What a small helical binder needs on a face of aromatic loops

Let's begin with a tryptophan. It sits in a loop of our target, a DUF192 domain-containing protein from Bdellovibrionales, and its broad, flat, greasy ring is the sort of surface a binder can cover. Around it lie a second tryptophan, several phenylalanines, a proline and a few positive charges.

Target sequence: MKQMWNKTQNTVLVPHLEVATAFVDRGVGLLKRASLNEQEGLWINPCNSIHTFFMKFSIDCIFVTKDLVVDDLVENVAPWKVVFPRWRSRSVIELPSGSIRKSNVKKGDQLNVVS

Our binder is a 63-residue minibinder, mostly two helices joined by a loop.

Starting design: NPRAILYKIMKKMAKKLEKIGKKVKKLMEEVEENGEGFEELLEAMEELFELLPIWYFLSQIFN

A model of the two together, with the target as the first chain:
């Protein structure tokens, strides 16, 4: 089980982190899911843009650099939207809507993947 | 500047993708409600899936 750790704030950002790195897994994303609970998140790597076509629920998106530094934060992405690429970002973390506010994650925070 | 040009192209493509997505969503609802418009739905979905790979390709050009 992998977790996403916020090293800057010394907190767990995503307790149950799913990782999508294979081409098919990155394309599927959260489409196989009816929901995400508050402890779950999907890390899509590599990725600097996402869409929510066919999704059933809203998400929060955290865009991170190659070194897992938070580059941008996009809250409450509704289904049927396109999220514009962030050119400095190399991966994206998708979380339940409201997660960014709840965790207080900020641009510039250093994240870390823990196994 | 190449990044500014790419940004403009992608901004226009994002609007087109969302417009097509809205059409797909509406057609899916119509098929579910009255069983009509399935051919139109398939055509709209085909257009959406033709554009999405182009979107992702463009997103990576200056990465």
């Amino acid at each position: 089980m992998k977790q996403m750790w916020n090293k800057t704030q010394n907190t767990v950002l995503v307790p149950h982190l799913e990782v999508a790195t294979a081409f098919v897994d990155r394309g599927v994303g959260l489409l196989k899911r009816a929901s995400l609970n508050e402890q779950e998140g999907l890390w899509i790597n590599p990725c600097n843009s996402i869409h929510t076509f066919f999704m059933k629920f809203s998400i929060d998106c955290i865009f991170v650099t190659k070194d897992l530094v938070v580059d941008d934060l996009v809250e409450n992405v509704a289904p049927w939207k396109v999220v514009f690429p962030r050119w400095r970002s190399r991966s994206v973390i998708e979380l339940p809507s409201g997660s960014i506010r709840k965790s207080n994650v900020k641009k510039g925070d250093q994240l870390n993947v823990v196994s | 500047n190449p990044r500014a040009i790419l940004y403009k192209i992608m901004k226009k493509m994002a609007k087109k993708l969302e417009k097509i997505g809205k059409k797909v969503k509406k057609l899916m609802e119509e098929v579910e409600e009255n069983g009509e418009g399935f051919e139109e739905l398939l055509e709209a979905m085909e257009e959406l899936f033709e554009l999405l790979p182009i979107w992702y390709f463009l997103s990576q050009i200056f990465n």

That first tryptophan is the target's W87. Close to it in sequence are V82, F84, P85 and R90, and the second tryptophan, W80, has K81 beside it. Another loop brings N48, S49, H51, F53 and F54. In the starting design, the binder's first helix covers W80 through W87, while its second helix covers the loop from N48 to F54. No laboratory assay stands behind anything I say about binding: every structure and every effect here is the output of a prediction model.

The first variant carries M10L, on the first helix, and Y56F, on the second. It is a better predicted binder than the starting design, so both edits are carried forward. M10 touches F84, P85 and W87; L10 keeps P85 and W87. Y56 rests on H51, and F56 reaches S49 and I50 as well. Losing a hydroxyl that had no hydrogen bond to the target may suit this greasy contact, though the two edits are not separated.

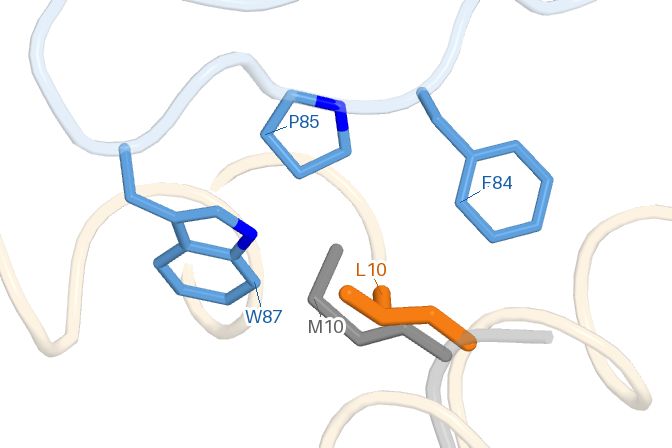
Close-up of M10L, with the old side chain in gray, the new one in orange, and the target's F84, P85 and W87 in blue. Dashes in these pictures mark polar contacts in a single prediction; the text goes by what most predictions agree on, which may be fewer bonds.

Next come E18F on the first helix, and L48V and L52F on the second. Together they are predicted to diminish binding severely, and the running best stays. There, E18 lies along K81 and V82 and its side chain hydrogen-bonds to the backbone of V82; L48 covers F53 and F54; L52 meets H51 and F53. The model finds no dependable placement for the variant, so its new contacts can't be read. One possible reason is that V48 is too small to fill the space against the two phenylalanines.

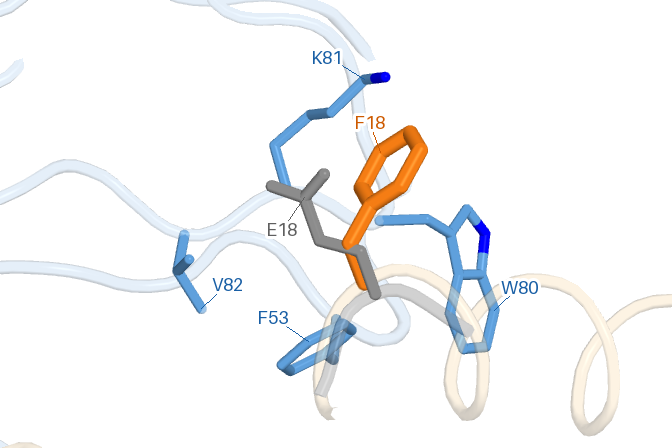
Close-up of E18F, laid onto the earlier design's pose, with the target's F53, W80, K81 and V82.

The next variant has L48I on the second helix and N63Y at the chain's end. Predicted affinity drops a long way, and neither edit is kept. I48 still meets F53 but loses F54. N63 had hydrogen bonds to N48 and to the backbone of W87; Y63 bonds instead to the backbones of C47 and R90. Further off, L17 and E18 lose their hold on V82. Isoleucine's branching, close to the backbone, may leave F54 less well covered.

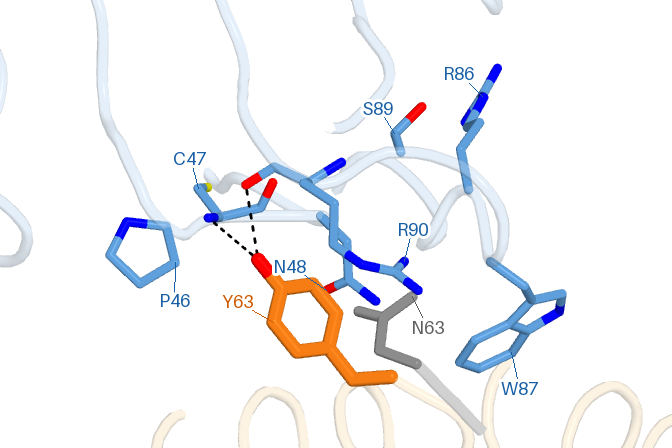
Close-up of N63Y, with the target's P46, C47, N48, R86, W87, S89 and R90.

Now E18D and K25R on the first helix, with F56Q on the second. This trio is predicted to be very harmful, so the running best is unchanged. D18 forms a salt bridge with K81 but gives up V82. R25 stays on W80, as K25 did. Q56 gains a hydrogen bond to H51 yet loses S49 and I50. A polar side chain in place of a greasy ring is a plausible cost, but the shorter acid may share the blame.

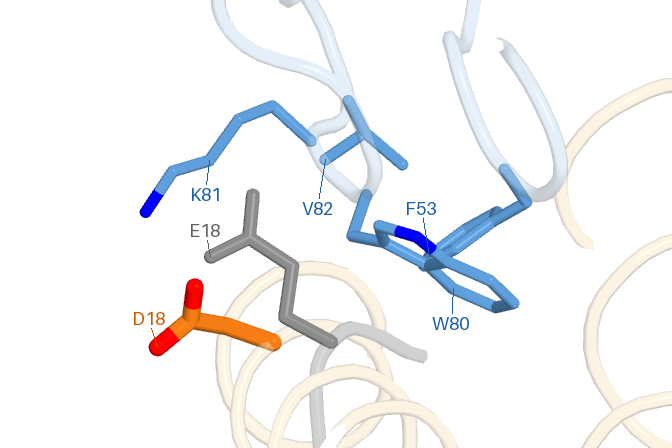
Close-up of E18D, with the target's F53, W80, K81 and V82.

Four edits follow: E18Q, G21M and K25A on the first helix, and F62V near the end of the chain. Predicted affinity is far lower, and the running best holds its place. G21 merely grazes F53 and W80, K25 covers W80, and F62 has no lasting contact with the target. The variant gets no trustworthy pose. Glycine has no side chain, so M21 may simply need room that isn't there.

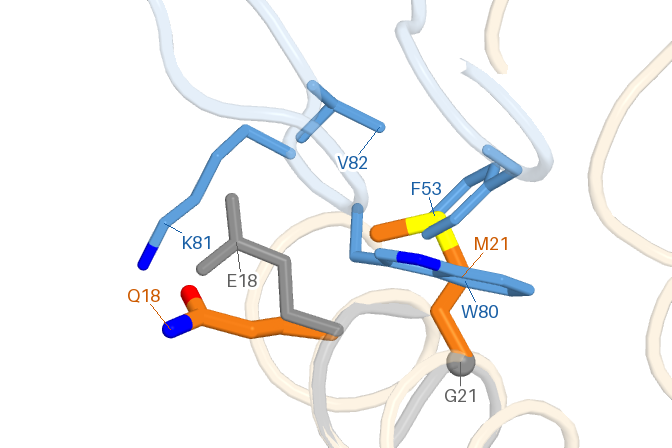
Close-up of E18Q and G21M, laid onto the earlier design's pose, with the target's F53, W80, K81 and V82.

K25 changes again, this time as K25L, alongside F62A. The pair makes a much poorer predicted binder and is set aside. L25 still covers W80, and A62 even picks up W87. The losses are elsewhere: L10 leaves P85, A14 leaves F84, and N63 loses its bond to the backbone of W87. A positive charge beside an electron-rich tryptophan ring is favorable, and L25 has none, but the contacts alone don't settle the matter.

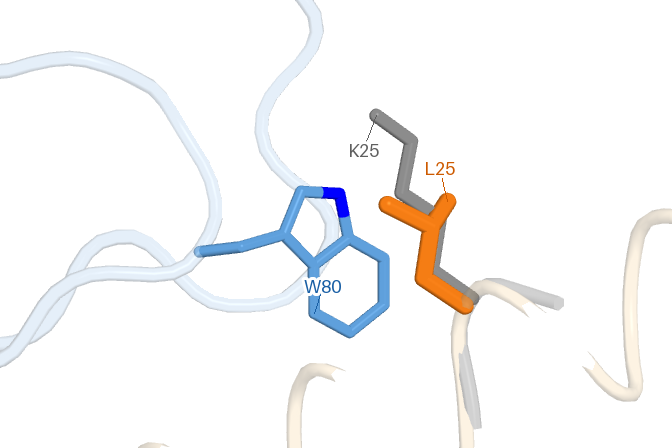
Close-up of K25L, with the target's W80.

The next variant combines L6Y and G21W on the first helix with S59Y on the second. It is predicted to be strongly harmful to binding, and we go back to the running best. There, L6 covers W87, while S59 touches P85 and its backbone hydrogen-bonds to N48. No reliable arrangement emerges for the variant. Serine is small, and a tyrosine at 59 may crowd the loop, just as a tryptophan may at 21.

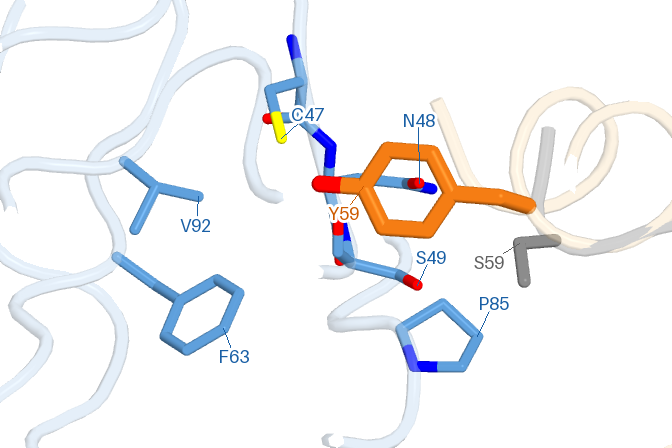
Close-up of S59Y, laid onto the earlier design's pose, with the target's C47, N48, S49, F63, P85 and V92.

L6Y returns, now with A14P on the first helix and S59E on the second. Again predicted affinity falls steeply, and nothing is carried forward. A14 normally lies against F84, in the middle of its helix. The model can't place this variant with any certainty. Proline disrupts a helix when put in its interior, so A14P is a natural suspect, although the other two edits are never cleared.

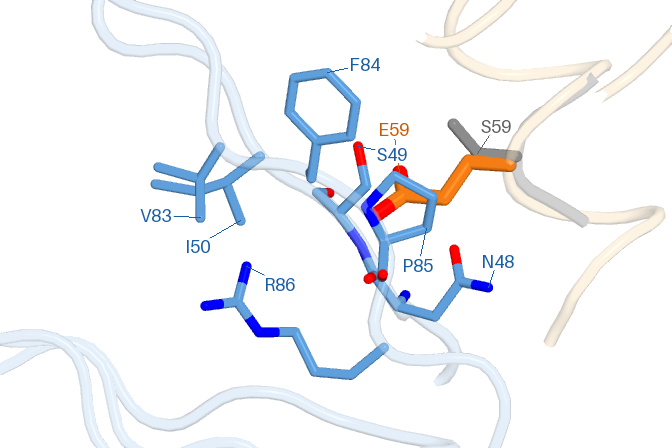
Close-up of S59E, laid onto the earlier design's pose, with the target's N48, S49, I50, V83, F84, P85 and R86.

Here are three edits on the first helix: L6V, E18L and G21K. The variant is a far poorer predicted binder, and the running best survives. V6 is a smaller cover for W87, L18 can't make the side-chain hydrogen bond that E18 made, and K21 puts a long charged chain near F53 and W80. With no believable pose, the three can't be ranked; the bulk added at 21 is one reasonable explanation.

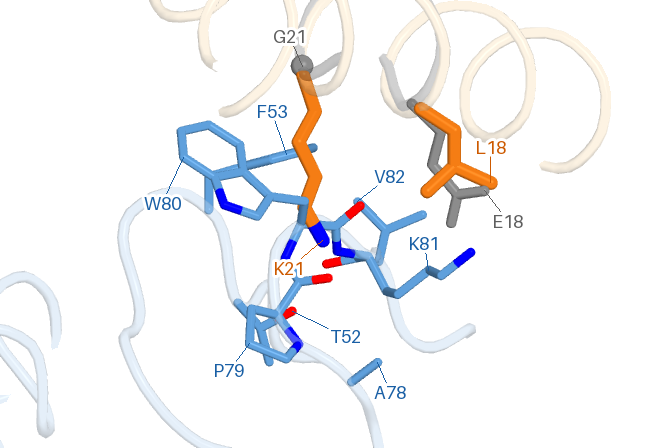
Close-up of E18L and G21K, laid onto the earlier design's pose, with the target's T52, F53, A78, P79, W80, K81 and V82.

Then G21T and K25I on the first helix, with F49D on the second. Binding is predicted to suffer badly, and the edits are dropped. F49 sits ring to ring with the target's F54. D49 would set a negative charge against that greasy surface, which probably costs a good deal. The model offers no firm pose to check this against.

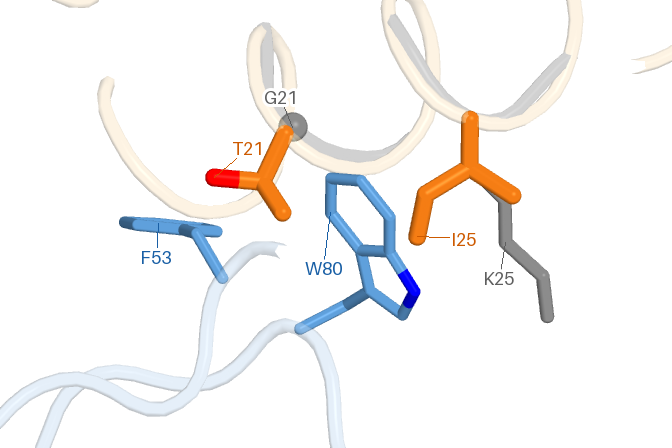
Close-up of G21T and K25I, laid onto the earlier design's pose, with the target's F53 and W80.

Four edits now: L10Y, E18D, F56K and F62W. Predicted affinity decreases sharply, so the running best remains. The whole binder shifts. Y10 hydrogen-bonds to N48 and keeps P85 but loses W87; D18 keeps its bond to the backbone of V82 but leaves K81; W62 finds W87. K56, meanwhile, hardly meets the target at all, only grazing G27. Swapping a greasy ring for a charged chain at 56 may be part of the trouble.

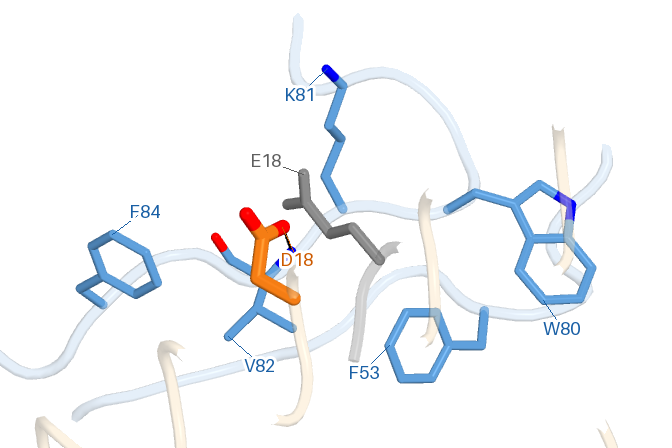
Close-up of E18D, with the target's F53, W80, K81, V82 and F84.

L10Y comes back with L48F and F56S. Once more the change is predicted to be very damaging, and all three are left behind. L10 belongs against P85 and W87, L48 against F53 and F54, and F56 against S49, I50 and H51. The prediction doesn't settle on a pose. S56 is both small and polar, so it can't replace the greasy surface of the ring; the larger rings at 10 and 48 may also fit poorly.

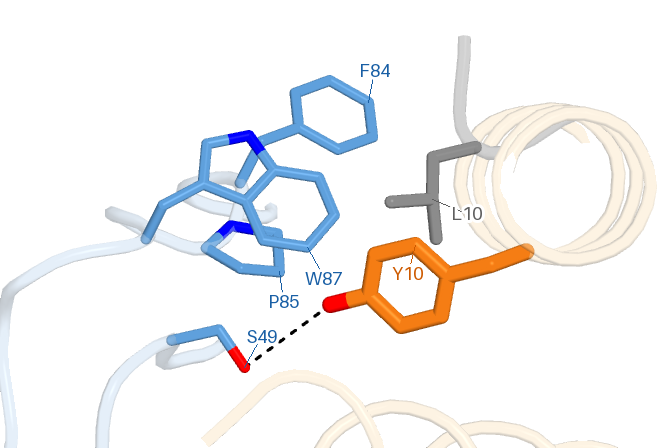
Close-up of L10Y, with the target's S49, F84, P85 and W87.

The next variant has R3W and K25E on the first helix, and L48Y and Q60N on the second. It is a much weaker predicted binder than the running best, which stays. R3 only brushes W87, and Q60 only brushes N48. K25 is the one to watch: E25 puts a negative charge beside the electron-rich ring of W80, an unfavorable pairing. That is an inference, since the pose is too uncertain to read.

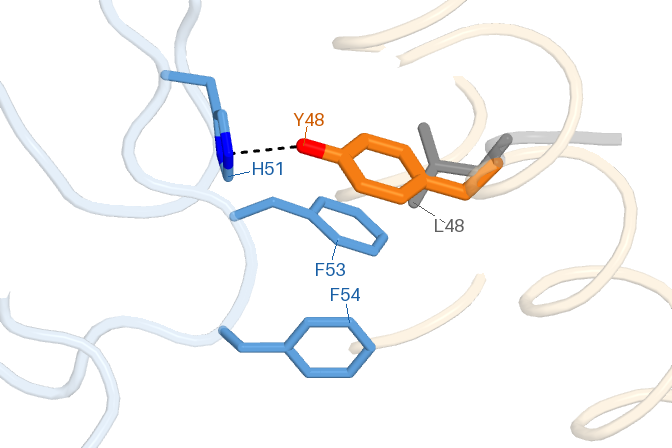
Close-up of L48Y, with the target's H51, F53 and F54.

Four more edits: K11R and K25R on the first helix, M45K and Q60S on the second. Predicted affinity increases, and this variant becomes the running best. R11 stays on F84, R25 on W80 and K45 on F54, while S60 still only grazes N48. N63 no longer lies against N48. Arginine's flat, charged end goes well with aromatic rings, which may help at 11 and 25. K25R has now appeared in a losing set and a winning one, so it isn't harmful in every company.

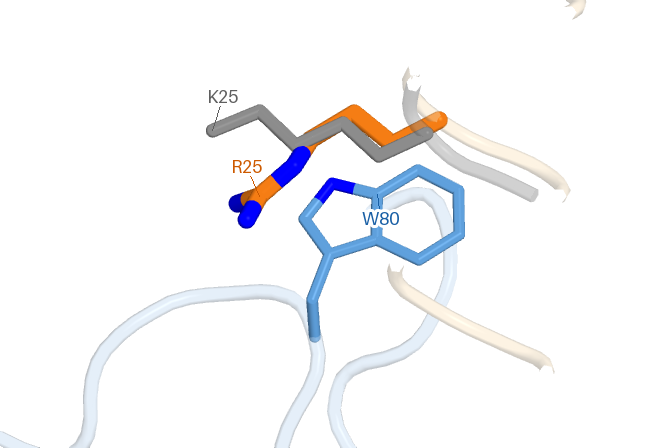
Close-up of K25R, with the target's W80.

From there, we try L17M, E18A and R25Y on the first helix, with F49L on the second. This variant is predicted to be harmful, though less drastically than many before it, and the running best is kept. The pose shifts. M17 keeps F53 but loses V82, A18 leaves K81, L49 keeps F54 but loses R26, and Y25 only skims W80. R11 gains a hydrogen bond to the backbone of P85, but L6 loses W87. Losing the positive charge at 25 may matter here.

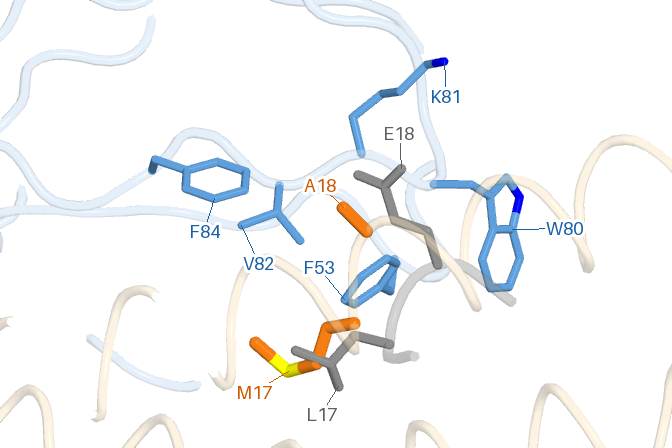
Close-up of E18A and L17M, with the target's F53, W80, K81, V82 and F84.

Now three edits on the first helix: Y7V, E18L and V24I. They are predicted to boost binding, and all three are carried forward. V7 gives up F84 and only grazes W87. I24 keeps F54 and W80. L18 loses V82, with its hydrogen bond, but stays on K81. Elsewhere, S59 gains a hydrogen bond to S49. Leucine may lie well along the greasy part of lysine's chain. So E18L, which also appeared in a losing set, can be tolerated.

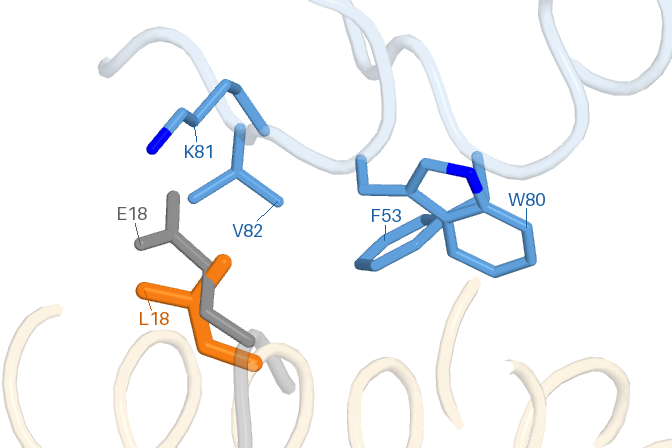
Close-up of E18L, with the target's F53, W80, K81 and V82.

Next, A14E, K16E and L17M on the first helix, with S59A on the second. Predicted affinity is essentially unchanged, so the set is harmless but isn't adopted. E14 moves from F84 to V82, residue 16 touches nothing before or after, and M17 keeps F53 and V82. A59 keeps P85 and its backbone bond to N48 but loses the side-chain bond to S49. Alanine is small, like serine, which may be why the swap is tolerated.

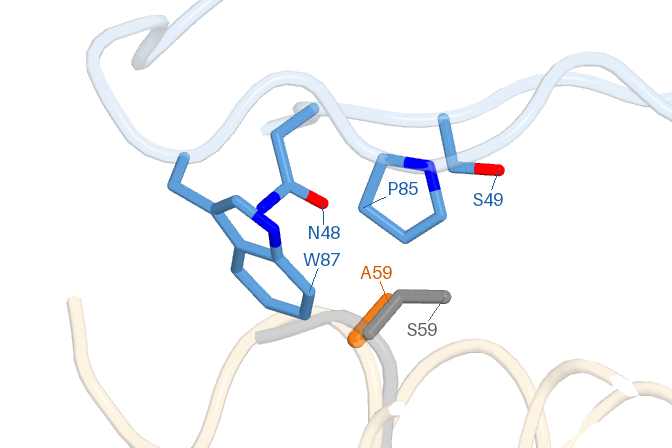
Close-up of S59A, with the target's N48, S49, P85 and W87.

The best design overall is therefore the one that took in Y7V, E18L and V24I, on top of the two earlier winning sets. Its predicted affinity is far higher than that of the starting design.

Final design: NPRAILVKILRKMAKKLLKIGKKIRKLMEEVEENGEGFEELLEAKEELFELLPIWFFLSSIFN

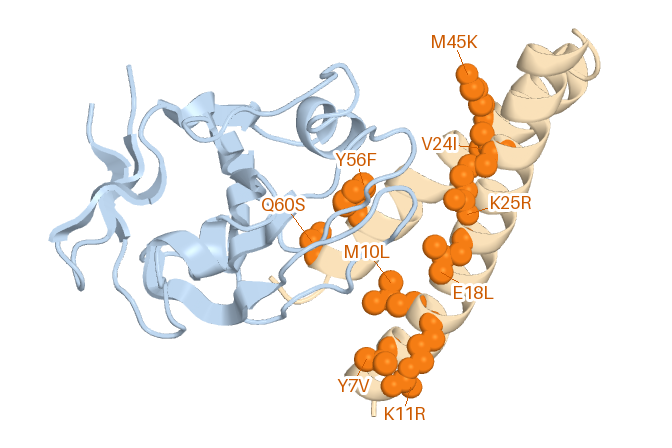
The whole final complex, with the target in pale blue, the binder in pale orange, and the side chains that differ from the start as orange spheres.

So what does this target want from a binder? On the first helix, the predictions favor leucines at 6 and 10 against W87; tyrosine at either place appeared only in losing sets. They favor a positive side chain at 25 on W80, with arginine in the best design, while alanine, leucine, isoleucine, glutamate and tyrosine there all came with losses. Arginine at 11 suits F84, and isoleucine at 24 suits F54 and W80. Position 17 takes leucine, with methionine a possible substitute. Position 18 is subtler: leucine works in the best design, but it also appeared in a losing set, so its neighbors matter.

On the second helix, keep leucine at 48 against F53 and F54, since valine, isoleucine, phenylalanine and tyrosine all came with losses. Keep phenylalanine at 49 on F54, and phenylalanine at 56 near H51, where glutamine, lysine and serine fared badly. L52 and W55 complete that face, with W55 hydrogen-bonding to S49. Position 59 wants something small, serine or alanine, and N63 is worth keeping for its hydrogen bond to R90.

Avoid side chains at 21, where glycine was never successfully replaced, and avoid proline inside the first helix. Treat these warnings as leanings, because the edits always came in groups and no single one was tested alone. In short, the predictions favor greasy side chains of the right size over the aromatic loops, positive charge beside W80, and small residues where the two proteins run close.